# Reading an arginine-rimmed greasy patch, one substitution at a time

Some binding sites are all grease and some are all charge. This one is both: a nonpolar surface built from small and large side chains, ringed by arginines, with an acidic residue at one end. A binder has to bury enough nonpolar surface to hold on, yet every polar group it brings must find a partner or stay out of the way.

The target is a CBS domain-containing protein from Rhodospirillales. CBS domains usually work in pairs, and many of them bind adenosine-containing nucleotides. The binder is a 67-residue helical miniprotein.

Every structure and every outcome below is computed; nobody has measured this binding in a lab.

Target sequence: MLISGVLAYKGHKIYEISPGASLREAASLLLEKNIGAVICSDGSGGIVGILSERDIARAFARMGTDMIALSVADAMSRDVVACAADDHVEEILEIMTETRCRHIPVVKDGEVLGLVSIGDLVKASKRST

Starting design: MSKEFLKELKKMSDKEIKREVKNIKKDGLFKKLKEIIVDALYDDKIDVELARKIVKFLLEIDEELSQ

In silico complex, binder last:
Amino acid sequence: MLISGVLAYKGHKIYEISPGASLREAASLLLEKNIGAVICSDGSGGIVGILSERDIARAFARMGTDMIALSVADAMSRDVVACAADDHVEEILEIMTETRCRHIPVVKDGEVLGLVSIGDLVKASKRST
Amino acid sequence: MSKEFLKELKKMSDKEIKREVKNIKKDGLFKKLKEIIVDALYDDKIDVELARKIVKFLLEIDEELSQ
């Protein structure tokens, strides 16, 4: 199964947030859109990070309630691994395990097509077998 | 003991979260909650569903502290 098949099933809606935004804004966006992570972009056309609900929980563990004043840049994961729509699900699952990434953006020619989670790929892998 | 709170938080509705935040504010126990989350992160025990509940809980804390 290809990553393009996962995007077709889950939808192509893309949500982004500025690394300068507050964690309050990020948390509100994640809950409002019912998503577990968001792509961080500074308007230069590139991905600068991924911010997940787990990253927000980690910021709270580190800072307590003071984390609410942090920016997205302070808490986001900066080591972003990307994949292509024509990559195979099993290959990307292996990469996620090896790099311990739970979310991977799907890109084509520098454009973001979507964001897939390890849960999305596990579900897709089970349907293929 | 602290693991039981995270299990209960995962099951809480939005209304129950709002009530729990008010109780914790009255009792001054936000530091203890931080320690519980630190331990769970150290043990890699925060799954997707629990992370969602923690975010809801944190936004409710922010609302209470703004009053």

In the starting model, helices 3 and 4 of the binder cover the site. Leu33, Lys34 and Ile37 on helix 3 lie against the target's Phe60. On helix 4, Val55 and Leu59 face the target's Ala27 and Leu31, and Arg52 forms a salt bridge with its Glu53. In the loop between the helices, the binder's Asp44 pairs with the target's Arg54 and Arg102.

## The far end of helix 4

What's the binding verdict on I61L? Ile61 sits near the end of the binder's helix 4, where it makes only slight contact with the target's Thr65.

Prediction: Favorable, with much stronger binding expected, so this design becomes the current lead. Leu61 touches Thr65 just as lightly as Ile61 did. The two side chains have the same atoms in a different branching, and the contacts don't explain so large a gain.

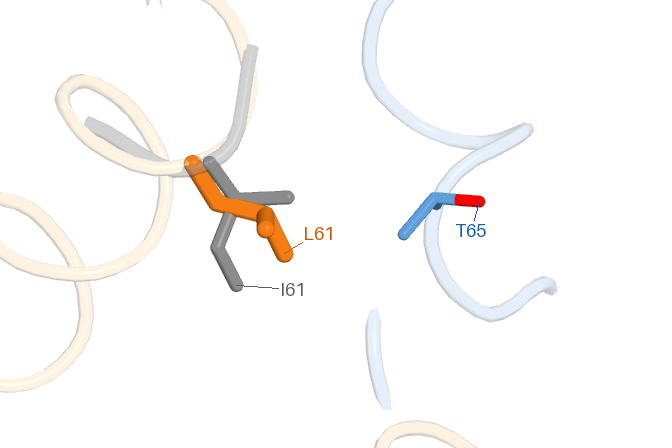
Close-up of I61L, with the old side chain in gray, the new one in orange and the target's Thr65 in blue. The close-ups each come from a single predicted structure, whose polar contacts are dashed; some don't hold up in repeat predictions, and the text doesn't count them.

## Where two helices meet the greasy patch

We are deciding which designs to keep: should V55D with L58W bind the target worse than the current lead? Both positions are on helix 4. Val55 touches the target's Ala27, Leu31, Glu53 and Ile56, while Leu58 touches its Phe60 and Met67.

Prediction: Yes, far worse, and the lead stays. The model finds no placement it trusts for this design. A likely factor is Asp55, which puts a negative charge among nonpolar residues and beside the target's acidic Glu53. Trp58 can't be judged separately.

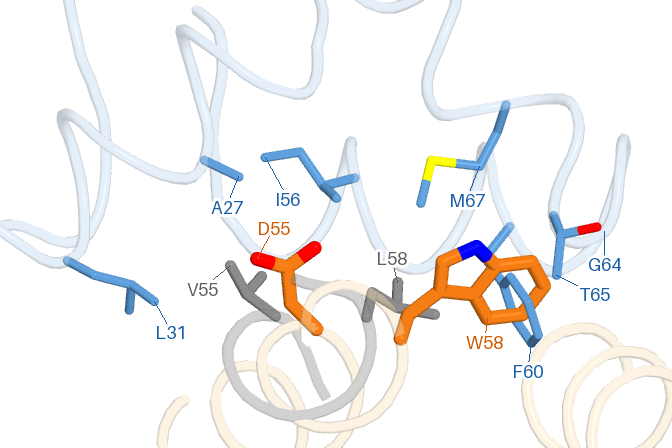
V55D and L58W, laid onto the earlier design's pose, near the target's Ala27, Leu31, Ile56, Phe60 and Met67.

Is the variant with L33F and I54M worth synthesizing if the goal is tighter binding? Leu33, on helix 3, rests against the target's Phe60. Ile54, on helix 4, rests against its Ala57.

Prediction: No, it probably binds much worse, and the lead is unchanged. Again the model offers no reliable placement. Both new side chains are nonpolar, so polarity isn't the problem; the added length or bulk may fit poorly, but the pair doesn't show which change matters.

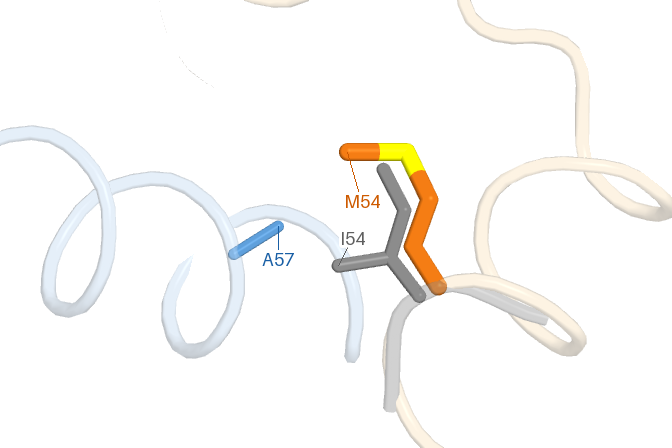
Close-up of I54M beside the target's Ala57.

What's the binding verdict on L41Q plus L58R? Leu41, near the end of helix 3, lies along the target's Arg58. Leu58 is still the leucine that meets Phe60 and Met67.

Prediction: Unfavorable, with much weaker binding, so the lead holds. The pose is too uncertain to read contacts from. Two nonpolar side chains have become polar, and Arg58 of the binder also brings positive charge to a site already rich in arginine, which probably hurts.

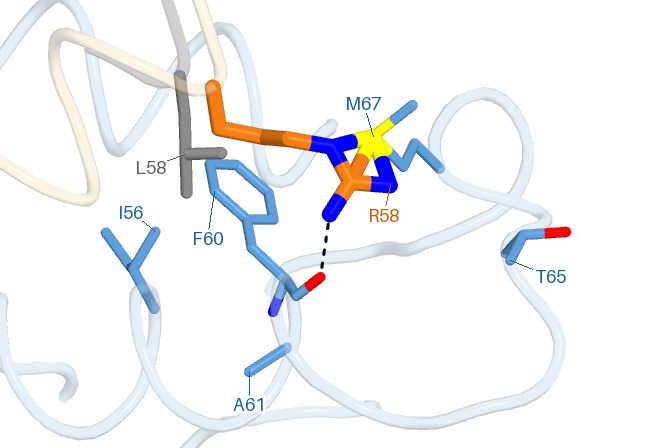
Close-up of L58R near the target's Ile56, Phe60, Ala61, Thr65 and Met67.

## Leu59 and the groove it faces

Should the L59Y variant bind worse than the current lead? In the lead, the binder's Leu59 nestles against the target's Arg24, Ala27 and Leu31.

Prediction: Yes, far worse than the lead, which stays in place. No dependable pose emerges. Because this is a single substitution, the loss belongs to Tyr59. Its larger ring and polar hydroxyl probably suit this mostly nonpolar spot less well than leucine does.

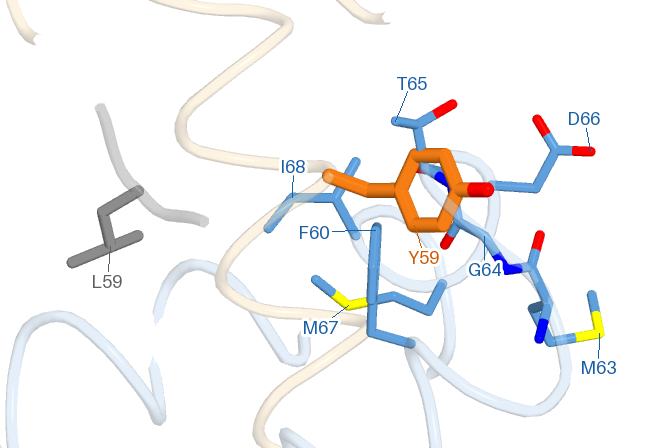
L59Y, laid onto the earlier design's pose, with the target's Phe60, Met63, Thr65, Met67 and Ile68 among the residues drawn.

Is the L41F and A51L variant worth making if tighter binding is the aim? Leu41 contacts the target's Arg58, and Ala51, at the start of helix 4, contacts its Glu53.

Prediction: No, it likely binds much worse, and the lead remains. The binder settles in a different pose, where Phe41 meets the target's Arg24, Met67 and Ile68, and Leu51 meets Phe60. Both new side chains are bigger, and that extra bulk may be what displaces the original arrangement.

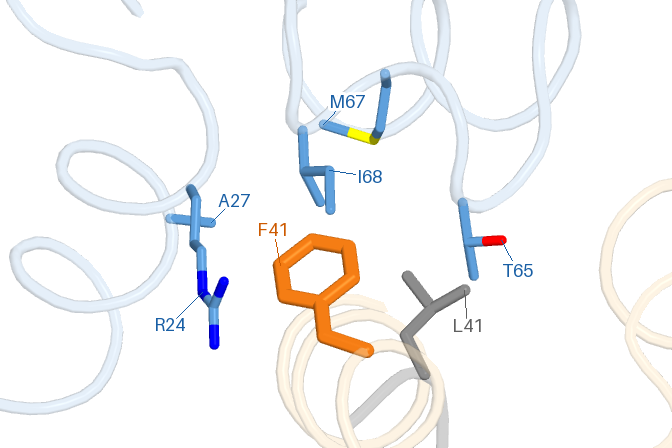
Close-up of L41F in the new pose, with the old binder laid onto it, near the target's Arg24, Ala27, Thr65, Met67 and Ile68.

What's the binding verdict on L59H? This is Leu59 again, with the same three neighbors on the target: Arg24, Ala27 and Leu31.

Prediction: Unfavorable, by a wide margin, and the lead is kept. The model can't place this design with confidence. Histidine is polar and can carry a positive charge, a poor exchange for leucine beside Ala27, Leu31 and an arginine.

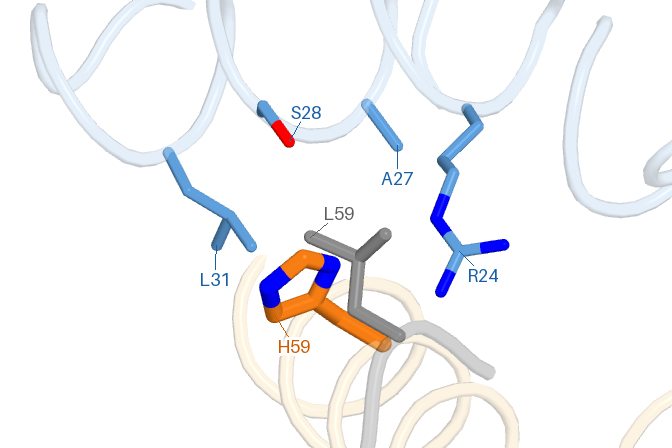
Close-up of L59H near the target's Arg24, Ala27, Ser28 and Leu31.

## A small contact at the target's Ala57

We have to choose what to keep, so should I54V bind the target worse than the current lead? Ile54 on the binder's helix 4 touches the target's Ala57, and valine is the same kind of side chain with one carbon fewer.

Prediction: Yes, much worse, so the lead stands. Yet Val54 still touches Ala57, and on helix 3 Lys34 picks up the target's Gly64 while Ile37 picks up Ala61. A little nonpolar surface is lost, but these contacts don't account for a drop this large.

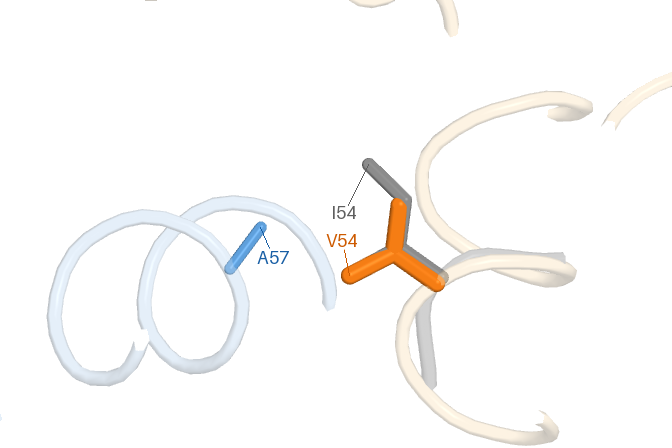
Close-up of I54V beside the target's Ala57.

## Charges at the rim

Is the variant carrying D44Q and L61M worth synthesizing for tighter binding? The binder's Asp44 holds salt bridges to the target's Arg54 and Arg102, and Leu61 has its light contact with Thr65.

Prediction: No, it probably binds far worse, and the lead is retained. The binder shifts to another pose in which neither Gln44 nor Met61 keeps a lasting contact with the target. Glutamine has no charge, so it can't replace the salt bridges, which is a plausible cause; the role of Met61 stays open.

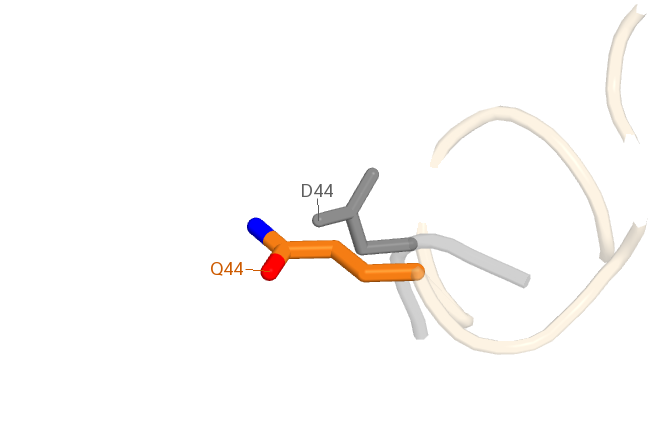
Close-up of D44Q in the new pose, with the old binder laid onto it and no target residue near enough to be drawn.

What's the binding verdict on A51G together with D62A? Ala51 touches the target's Glu53. Asp62, close to the end of helix 4, forms a salt bridge with the target's Arg24 and also lies against its Ile68.

Prediction: Favorable, with stronger binding, and this design becomes the current lead. Gly51 hardly reaches Glu53, while Ala62 gives up the salt bridge and rests on Thr65 and Ile68. Helix 3 gains ground too, as Ile37 and Leu41 both reach the target's Ala57. Nonpolar contact may be repaying the lost charge pair, though the two substitutions aren't separated.

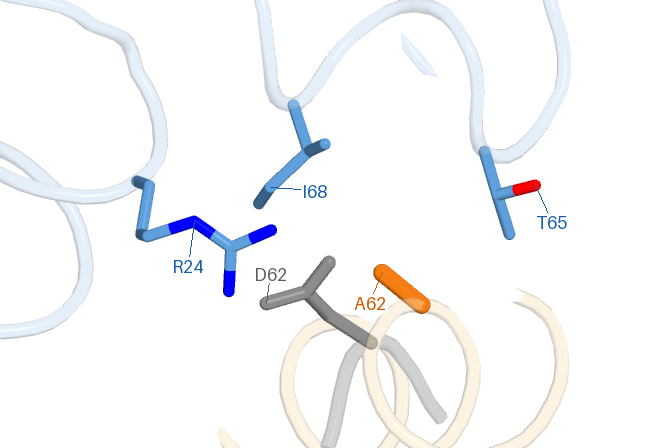
Close-up of D62A near the target's Arg24, Thr65 and Ile68.

## The middle of the interface

Should the variant with V55A and K56G bind worse than the current lead? Val55 still touches the target's Ala27, Leu31, Glu53 and Ile56, and its neighbor Lys56 lies against Leu31.

Prediction: Yes, far worse, so the lead doesn't change. The model gives no trustworthy pose. Both substitutions trim side chains that cover the target's Leu31, and the lost contact surface is the likeliest explanation, without showing how the cost divides.

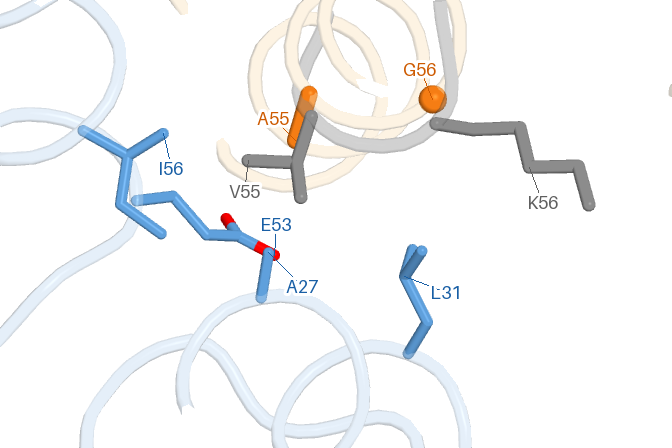
V55A and K56G, laid onto the earlier design's pose, near the target's Ala27, Leu31, Glu53 and Ile56.

Is it worth making the F30Y and L59I variant to get tighter binding? In the lead, Phe30 on helix 3 contacts the target's Phe60, Gly64 and Thr65. Leu59 now contacts Arg24, Ala27 and Ile68.

Prediction: No, binding is probably much weaker, and the lead stays. Tyr30 has no stable contact with the target. Ile59 keeps Ala27 and Ile68 but loses Arg24, which the binder's Glu63 now touches instead. The added hydroxyl may be unwelcome at position 30, but the two changes can't be told apart.

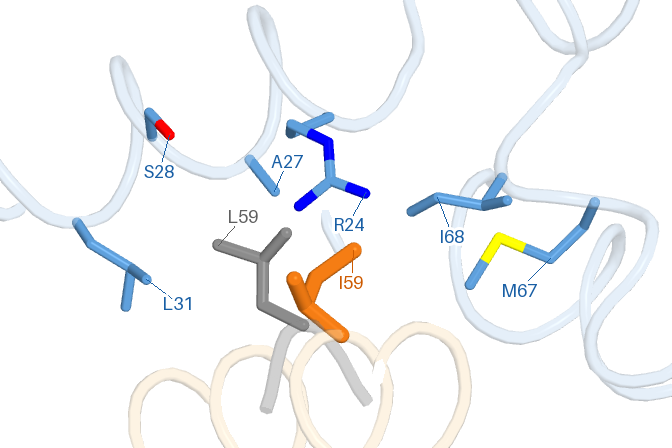
Close-up of L59I near the target's Arg24, Ala27, Ser28, Leu31, Met67 and Ile68.

What's the binding verdict on I46D with L61Q? Ile46, in the loop, only grazes the target's Arg54. Leu61 now has firmer contacts, with Phe60 and Thr65.

Prediction: Unfavorable, with much weaker binding, and the lead is kept. No reliable placement comes out. Gln61 offers a polar group where leucine met the ring of Phe60, which is a reasonable suspect. Asp46 could in principle attract Arg54, but nothing here shows that it does.

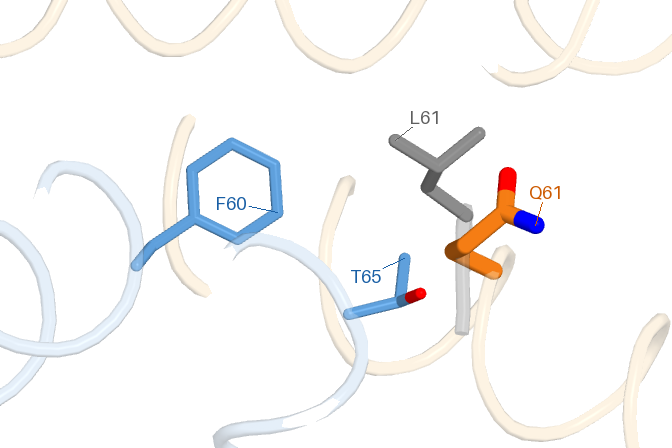
Close-up of L61Q near the target's Phe60 and Thr65.

## Positions 58 and 61, with Lys34 across the way

Should L58F with L61M bind the target worse than the current lead? Leu58 touches the target's Phe60 and Met67, and Leu61 touches its Phe60 and Thr65.

Prediction: No, it should bind far better, and it becomes the current lead. Phe58 reaches the target's Leu23, Arg24, Ala27, Ile56, Met67 and Ile68. Met61 keeps Phe60 and Thr65 and adds Met67 and Ile68. A broad aromatic ring and a long, flexible side chain probably cover more of the nonpolar surface, with credit shared for now.

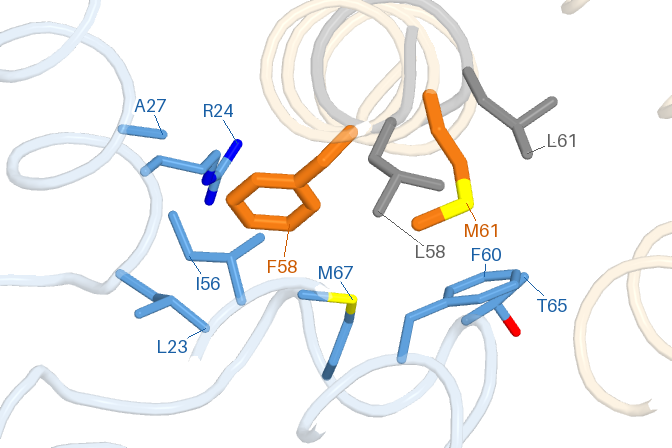
Close-up of L58F and L61M near the target's Leu23, Arg24, Ala27, Ile56, Phe60, Thr65 and Met67.

Is F58L worth synthesizing if tighter binding is the goal? It puts leucine back at position 58 but leaves Met61 in place, so it tests Phe58 and its six target contacts by themselves.

Prediction: No, it probably binds much worse, and the lead stays. Leu58 touches only Ile56 and Phe60 of the target, and Met61 loses Met67 as well. With Met61 present, the larger aromatic side chain at position 58 appears to matter a great deal.

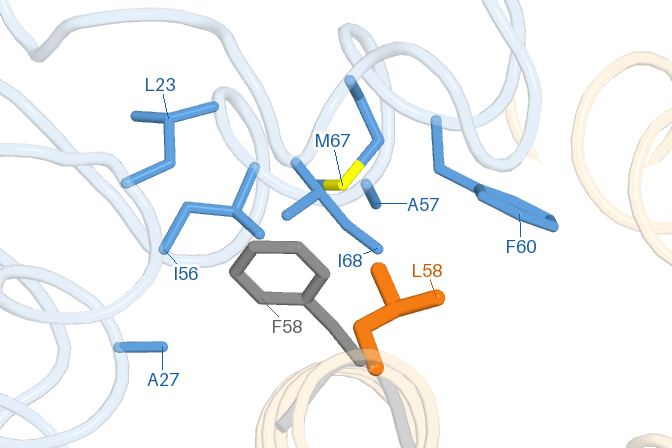
Close-up of F58L near the target's Leu23, Ala27, Ile56, Ala57, Phe60, Met67 and Ile68.

What's the binding verdict on K34R plus L59Y? Lys34, on helix 3, lies against the target's Phe60, Ala61 and Gly64. Leu59 is back on Arg24, Ala27 and Leu31.

Prediction: Unfavorable, with far weaker binding, so the lead remains. Arg34 keeps all of lysine's contacts, and its side chain adds hydrogen bonds to the backbone of the target's Ala61 and Arg62. Tyr59 trades Ala27 for Ser28, and Phe58 lets go of Ile68. Tyr59 is the likelier culprit, since it also lowers predicted binding as a lone substitution in an earlier lead.

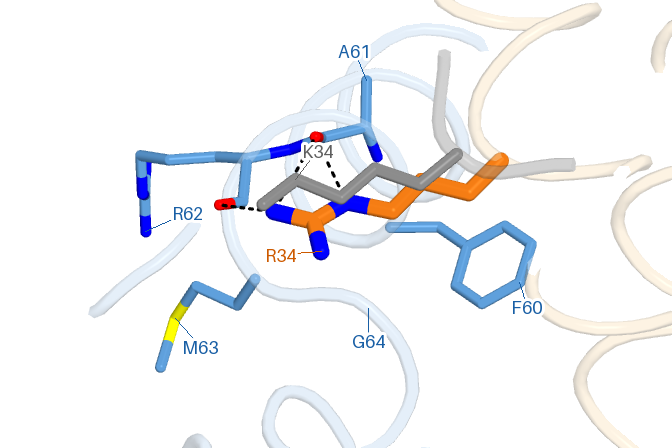
Close-up of K34R near the target's Phe60, Ala61, Arg62, Met63 and Gly64.

Should the variant combining K34R and F58L bind worse than the current lead? Lys34 and Phe58 have the same contacts in the lead as before.

Prediction: No, about the same, so the lead is kept. Arg34 again forms hydrogen bonds to the backbone of Ala61 and Arg62, and it also touches the target's Met63. Leu58 shrinks back to Ile56 and Phe60. Since F58L alone is predicted to cost a lot, Arg34 may be making up the difference, though K34R is never tried by itself.

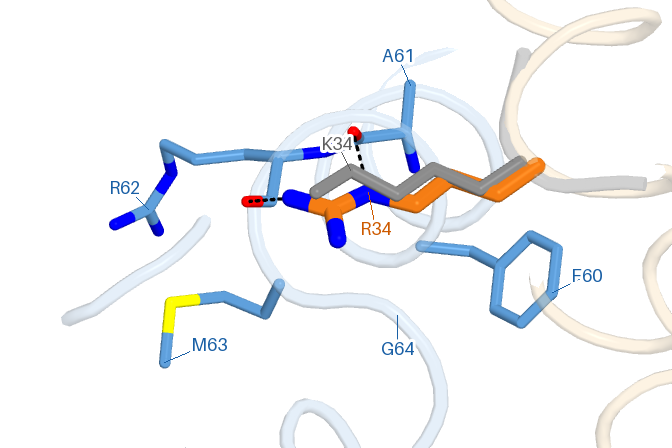
Close-up of K34R, from the variant that also carries F58L, near the target's Phe60, Ala61, Arg62, Met63 and Gly64.

## The whole interface

The best design overall is the one that introduced Phe58 and Met61. Relative to the start it carries A51G, L58F, I61M and D62A, and its predicted binding is far stronger.

Final design: MSKEFLKELKKMSDKEIKREVKNIKKDGLFKKLKEIIVDALYDDKIDVELGRKIVKFFLEMAEELSQ

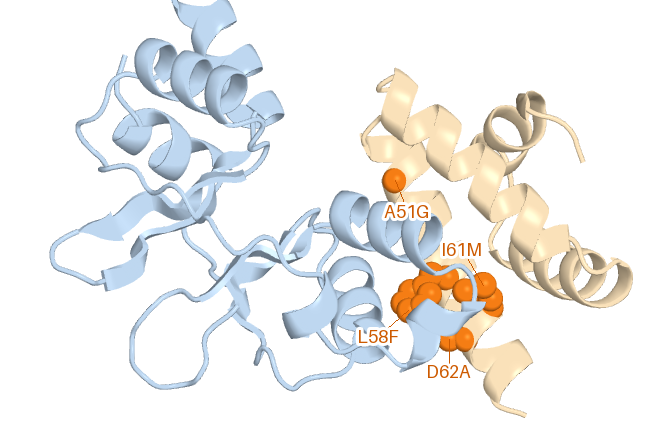
The whole final complex, with the target in pale blue, the binder in pale orange and the side chains that differ from the start as orange spheres.

## What this target wants from a binder

The predictions favor a continuous nonpolar surface along helix 4. Position 58 does best with phenylalanine, which spreads over the target's Leu23, Ala27, Ile56, Met67 and Ile68. Tryptophan there remains undecided, because it was only tried next to V55D. Position 59 favors leucine: tyrosine and histidine each cost a lot alone, and isoleucine fares badly in company with F30Y. Position 55 looks best as valine, with aspartate and alanine both failing in pairs. Position 54 favors isoleucine, even over valine.

Position 61 seems to want a flexible nonpolar side chain. Leucine improves on isoleucine, and methionine works alongside Phe58 but not alongside D44Q. At position 62, a small alanine appears acceptable in place of a charge pair, although it arrived with Gly51.

Helix 3 supplies the other side of the grip, with Phe30, Leu33, Ile37 and Leu41 as nonpolar contacts. Position 34 suits a long, positively charged side chain, and arginine there deserves a test of its own.

Charge belongs at the rim. The predictions support keeping Asp44 opposite the target's Arg54 and Arg52 opposite its Glu53, though the first was tested only in a pair and the second never. What they advise against is polar or charged groups facing Ala27, Leu31 and Phe60, and trimming the side chains that cover Leu31.